# Side-chain replacements in a nanobody designed against an Immunity protein 52 domain

The starting design was a 119-residue nanobody (VHH), modelled against an Immunity protein 52 domain-containing protein from Burkholderiales. All structures and outcomes here came from computational prediction rather than measurement, and real binding may differ. Numbering runs sequentially along each chain shown, without an antibody scheme.

Target sequence: MVAAFHPAVIEASPDGYFEKQVFDDKPGVGWMLYLPKIITQQQVPEAHALIPVPEAGKRQTGTIIVSVTDAPFSVDNPEHVAIANRIEIRLVDQDLLPAYVDI

Starting nanobody: QVKLQESGGGLVQPGESLTLSCAVSVRDLKILLMGWYRQAPGKQREMVASIKDSGSTKYLDSVKGRFTVSRDNTKNTVKLQMNSLKPEDTAIYYCNAIVRDGILNFLYWGQGTQVTVSS

This is the structural model for those sequences.
Amino acid sequence: MVAAFHPAVIEASPDGYFEKQVFDDKPGVGWMLYLPKIITQQQVPEAHALIPVPEAGKRQTGTIIVSVTDAPFSVDNPEHVAIANRIEIRLVDQDLLPAYVDI
Amino acid sequence: QVKLQESGGGLVQPGESLTLSCAVSVRDLKILLMGWYRQAPGKQREMVASIKDSGSTKYLDSVKGRFTVSRDNTKNTVKLQMNSLKPEDTAIYYCNAIVRDGILNFLYWGQGTQVTVSS
């Protein structure tokens, strides 16, 4: 049996963010969320950074969405949680955030 | 490697009960969410029930009061008690789990188990 990692949505977040994300049926952003989509700042203006994958200068196949860039994400910081939540809402509004059922 | 294995499906008459079980093969990793989904022929997969590590549950409206989800964190199993089964509950039932490894969350699916309620 292959133990290979699927080309999937990947979330990086501290303990406790899962309980604070906006949508129970979709991934949260937390600190960072990888989506296998090309996402622009105009689509998600709330994100502090959008990192193309692979790095710039190559054909992009995905995007890492970064909620905050000037400090480590903290679930105890209500402004960090609010930023991550707004990004989640924006992603749904832009039809960019898949539900778990579709991943 | 994480594997999910569903069991407990079968053929039943309307009004009867079944218990589905799903074992998640993890060691020393937290499972944030375990859930049950179903897919009937010609339809999209839909969430039926989910349960968080905290014990918080969520249900599809049409199964509330009939289905109960529970989990055993020591055995890493989730169960779905399905009472008062109806022909419209006929579907392949899948479990899933969100497993936390360090700061990363990963979604895994099981292979599915058939539930058939005779019409």

The binder's CDR3 lay along a short target strand, with backbone hydrogen bonds from N105 to target E11 and from I103 to target S13. Binder L32, L33, K52 and I98 surrounded the target's helical F18, while R100, K52 and K58 formed salt bridges with target D15, E19 and D24. Binder L107 and the framework residues Y37, R45 and W109 covered a hydrophobic patch comprising target Y100, V101 and I103.

Each step made replacements in the binder and was compared with the reference, the best design up to that point.

1. L32G, S54T, N105R and F106L together were predicted to be damaging. The variant could not be placed reliably on the target. Glycine removed the CDR1 side chain resting on target F18, and leucine replaced the ring against target F5, whereas binder S54 had only grazed target E19. No single replacement could be blamed, and the starting design remained the reference.

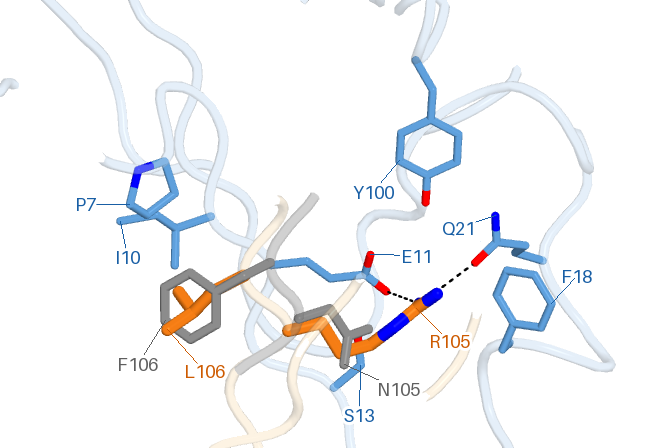
N105R and F106L near target I10, E11 and F18, with old side chains in gray, new ones in orange and target residues in blue. Each close-up shows one of several predicted models, with close polar atoms joined by dashes; the description keeps to bonds found in a majority of the models.

2. N105R alone was inferior by the score and was discarded. The asparagine had hydrogen-bonded to target E11 through both backbone and side chain. Arginine might seem a natural partner for glutamate, yet no dependable complex emerged in this background, a result the contacts did not explain.

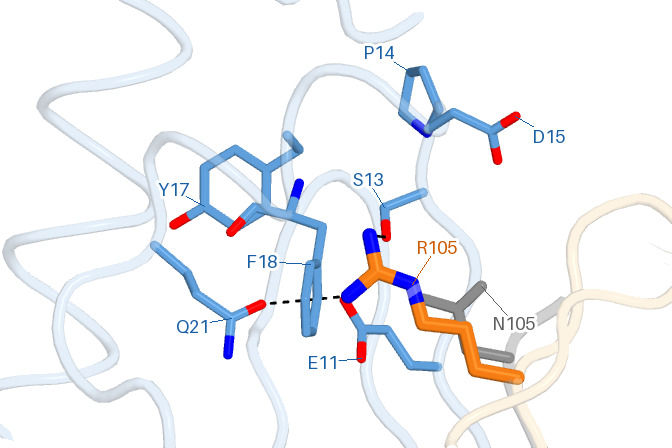
N105R beside target E11, D15, F18 and Q21.

3. The combination of I98N, R100Y, L104I and N105R was also predicted to be damaging. It put a polar amide where binder I98 had met the rings of target F18 and Y100, and removed the charge that paired binder R100 with target D15. Either might have mattered, but the binding mode was uncertain and N105R had already been unfavorable alone. The reference was unchanged.

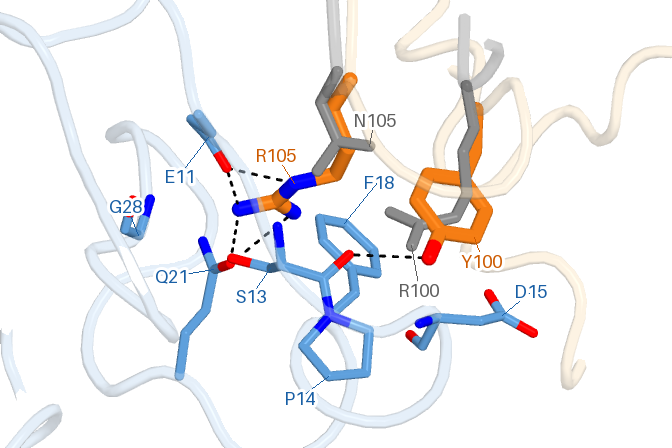
N105R and R100Y with target E11, S13, D15 and F18.

4. I98V, R100N and N105R gave a variant inferior by the score, which was set aside. Valine kept binder position 98 hydrophobic, but asparagine was uncharged and much shorter than R100, and may have fallen short of target D15 and the S13 backbone. With no trustworthy model of the complex, this remained conjecture.

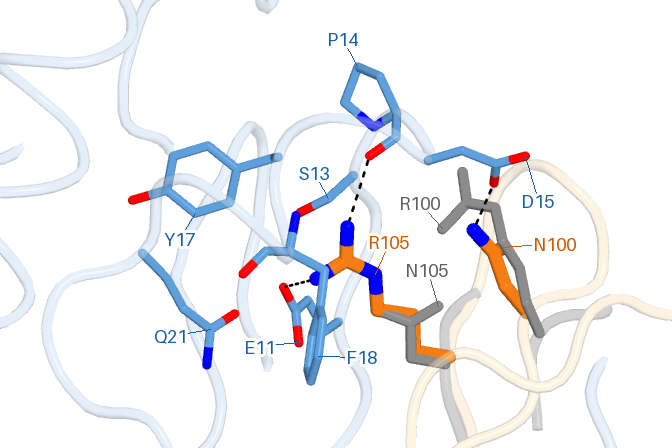
N105R and R100N with target E11, S13, D15 and F18.

5. S56K was predicted to be advantageous and became the reference. Neither serine nor lysine at this CDR2 position touched the target consistently, so direct contacts did not account for the gain. Added positive charge may have complemented the acidic surface around target E19 and D24 from a distance.

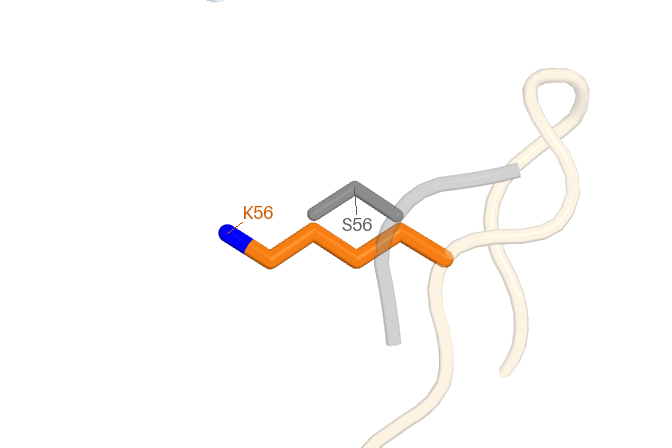
S56K, with no target residue close enough to be drawn.

6. With R100Q, L104I and N105R, the design was superior by the score, and all three were carried forward. Binder Q100 kept the hydrogen bond to the target S13 backbone and lay against D15, which now formed its salt bridge with binder K30. Binder I104 reached target I10 as well as A12. Binder R105 preserved the backbone pairing with target E11, added a salt bridge to it, rested on F18 and hydrogen-bonded to Q21. These gains apparently outweighed the contacts lost between binder L33 and target Y100 and between binder I98 and target F18. Credit could not be divided, but the contrast with step 2 suggested that R105 depended on its surroundings.

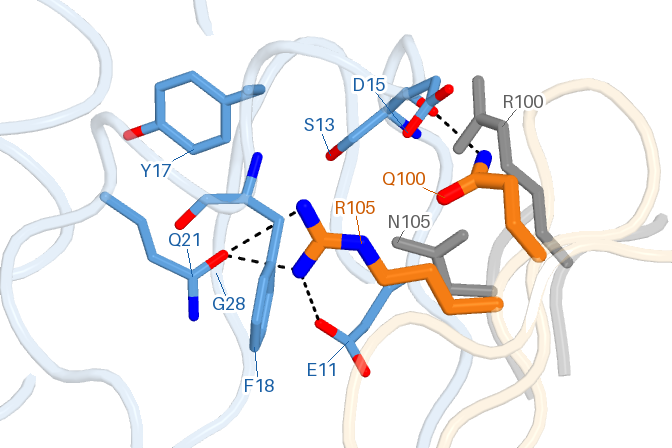
N105R and R100Q among target E11, S13, D15, F18 and Q21.

7. L33A with S54A was predicted to be tolerated, leaving the reference in place. Binder A33 still touched target F18, while A54 lost the marginal contact with target E19. Elsewhere, binder K56 paired with target D24 and I98 regained F18, but I104 left target I10. Neither the leucine's bulk nor the serine's hydroxyl seemed essential.

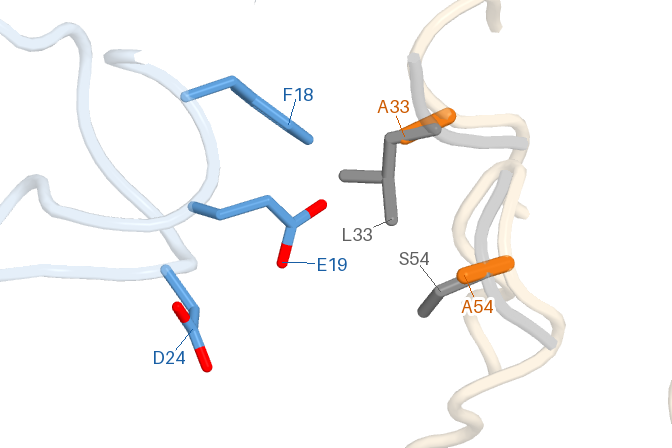
L33A and S54A near target F18, E19 and D24.

8. L33R and F106Q produced a design far superior by the score, which became the reference. Where leucine had touched only target F18, binder R33 lay against both F18 and Y100 and hydrogen-bonded to the D24 backbone. Arginine plausibly suited this site because its long chain can cover aromatic rings while its tip reaches a carbonyl. Binder F106 had by then no persistent contact, whereas Q106 met target I10. Binder I98 also recovered target F18, and R105 bonded to the target P14 backbone. The large gain belonged to the pair, as neither was tested alone.

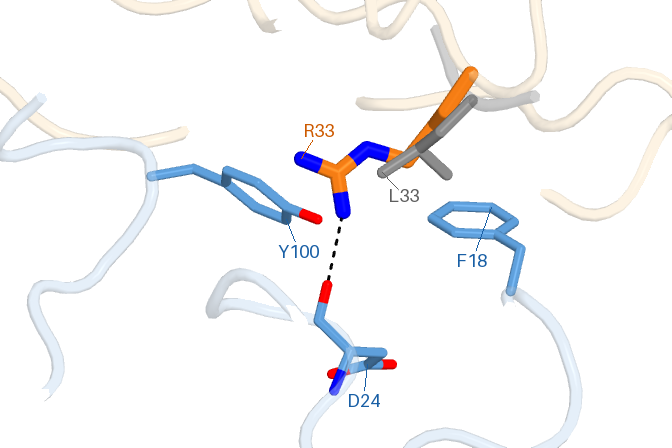
L33R with target F18, D24 and Y100.

9. R33W, G102T and I103T were predicted to be severely damaging and were dropped. Tryptophan was unlikely to reproduce the bond from binder R33 to the target D24 backbone. In CDR3, threonine replaced both a flexible glycine close to target S13 and the isoleucine resting on target S13 and W31. Distortion of the loop was possible, though no credible complex was available to confirm it.

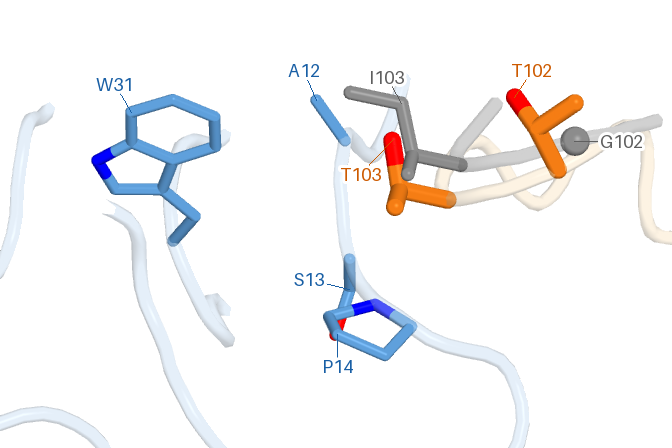
I103T and G102T near target A12, S13, P14 and W31, with the variant laid onto the earlier design's pose.

10. L107I was about equal by the score and was not adopted. Like leucine, the isoleucine sat against target Y100 and I103, although binder R45 lost its contact with target V101. This patch appeared to accept either branching pattern in an aliphatic side chain of that size.

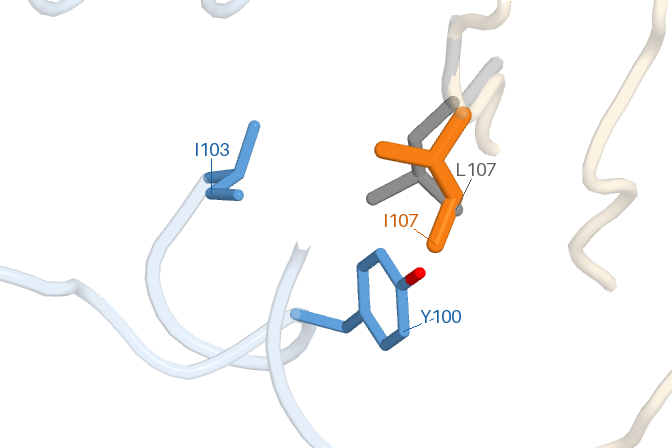
L107I against target Y100 and I103.

11. Q100Y, I103R and L107A left the design far inferior by the score, so the reference stood. Alanine removed most of the side chain covering target Y100 and I103. A bulky ring replaced the glutamine bonded to target S13, and a charge replaced the hydrophobic group beside target W31. Any of these could have explained why the variant found no well-defined position.

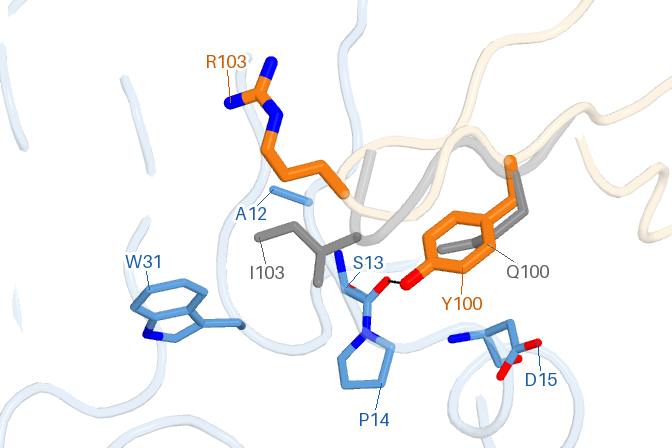
Q100Y and I103R near target S13, D15 and W31.

12. R33Y, I98F, I103T and R105F were predicted to be strongly damaging and were not retained. Losing both binder arginines sacrificed the salt bridge to target E11 and probably the hydrogen bonds to the P14 and D24 backbones. Three new rings may also have crowded target F18, although the complex was too uncertain to show this.

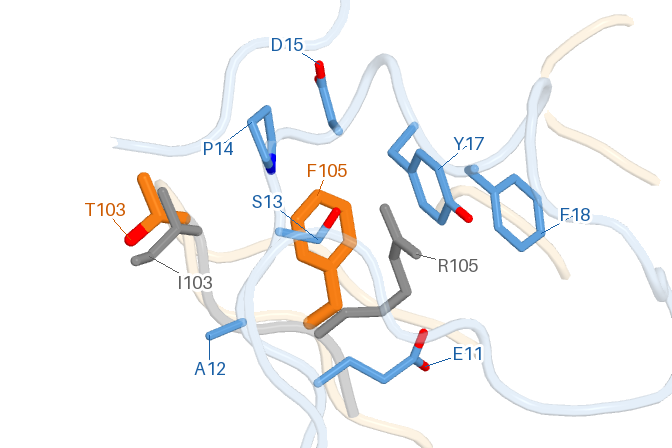
R105F and I103T near target E11, S13 and F18, with the variant laid onto the earlier design's pose.

13. Q100R, a return to the starting residue, was far inferior by the score, and glutamine was kept. Arginine had originally bonded to both target S13 and D15, yet now no convincing complex was obtained. With binder K30 paired to target D15 and R105 nearby, another long cation may have been crowded or repelled. This single replacement isolated a strong predicted preference for glutamine over arginine in the reference.

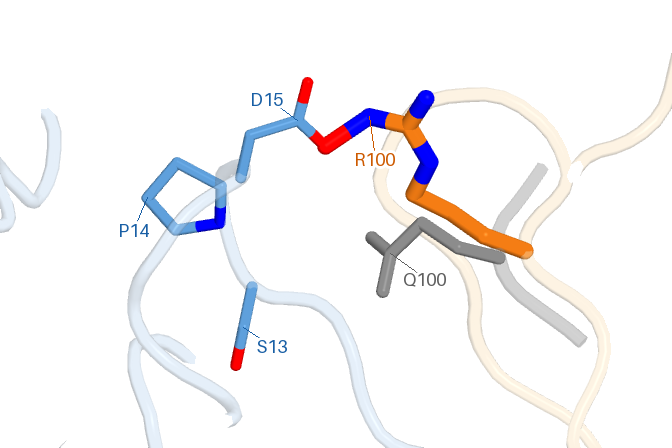
Q100R beside target S13, P14 and D15.

14. K52I, K58Y, I104K and R105Q were together predicted to be highly damaging. They removed the binder charges paired with target E19, D24 and E11, and put a lysine against the nonpolar target I10 and A12. The variant had no reliable placement, consistent with lost charge complementarity, and the reference was retained.

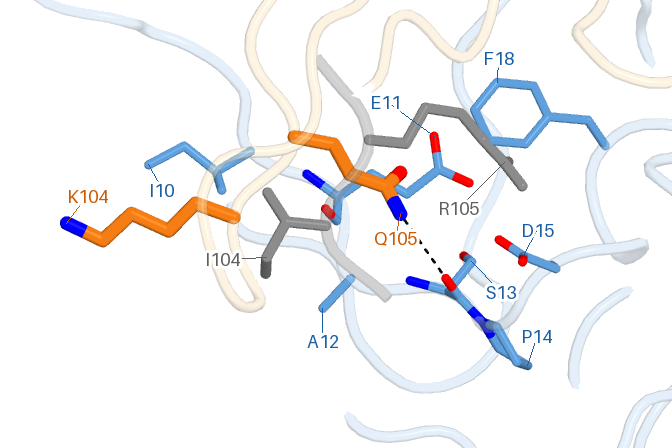
R105Q and I104K near target I10, E11, A12 and F18.

15. R33L, Q100M, I104N and R105I proved far inferior by the score and were abandoned. Hydrophobic side chains replaced those bonded to target D24, S13, E11 and P14, while a polar one replaced the isoleucine on target I10 and A12. This reversal of polarity probably mismatched the surface, though the modelled complex was too doubtful to locate the cause.

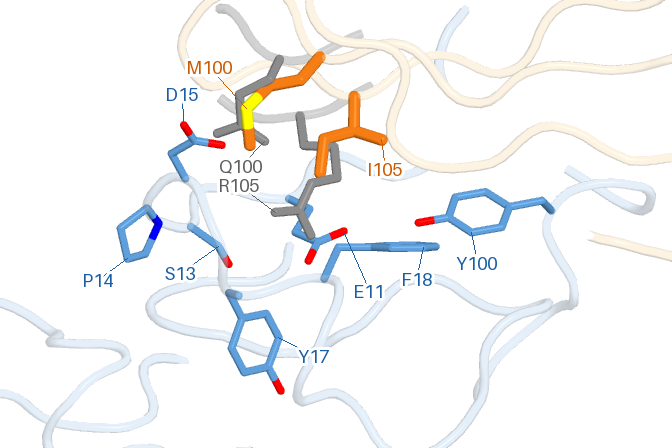
R105I and Q100M near target E11, S13, D15 and F18.

16. D28F, L32H, D53S and I98V were predicted to be advantageous and were adopted. Binder H32 kept the leucine's contact with target F18 and extended to D15, a mixed site plausibly suited to a polar ring. D53S removed a binder negative charge near target E19, presumably easing repulsion. The smaller binder V98 kept target Y100 but gave up F18, and R105 gained a hydrogen bond to the target D15 backbone. Binder position 28 made no lasting contact before or after. Individual contributions were not resolved.

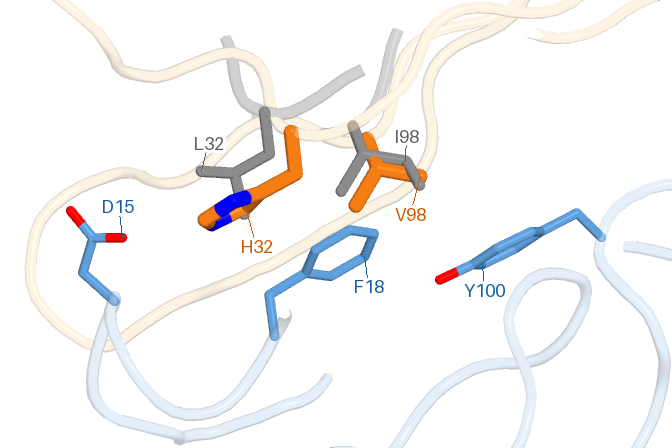
L32H and I98V with target D15, F18 and Y100.

The design from step 16 was the best overall, far superior to the start by the score and with a confidently predicted interface. It carried D28F, L32H, L33R, D53S, S56K, I98V, R100Q, L104I, N105R and F106Q.

Final nanobody: QVKLQESGGGLVQPGESLTLSCAVSVRFLKIHRMGWYRQAPGKQREMVASIKSSGKTKYLDSVKGRFTVSRDNTKNTVKLQMNSLKPEDTAIYYCNAVVQDGIIRQLYWGQGTQVTVSS

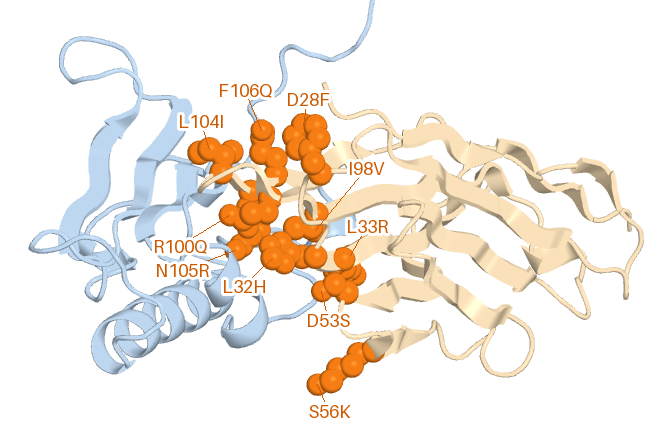
The whole final complex, with the target in pale blue, the binder in pale orange and side chains that differ from the start as orange spheres.

For this target, the predictions favored a CDR3 paired with the backbone of target E11 and S13, with a hydrophobic binder residue at 104 over target I10 and A12. Glutamine was preferred at binder 100 once R105 was present. Around target F18, the favored designs used side chains able both to pack and to make polar contacts, namely binder H32, R33, K52 and R105. Target E11, D15, E19 and D24 were met by the positive charges of binder R105, K30, K52 and K58. The target's Y100, V101 and I103 patch suited aliphatic residues at binder 98 and 107, backed by framework Y37 and W109.

The predictions most directly disfavored arginine at both binder 100 and 105. Evidence from combined replacements also argued against removing the salt bridges, placing aromatic rings at binder 33 or 105, putting polar residues at binder 103 or 104, shrinking binder 107, or leaving an acidic residue near target E19.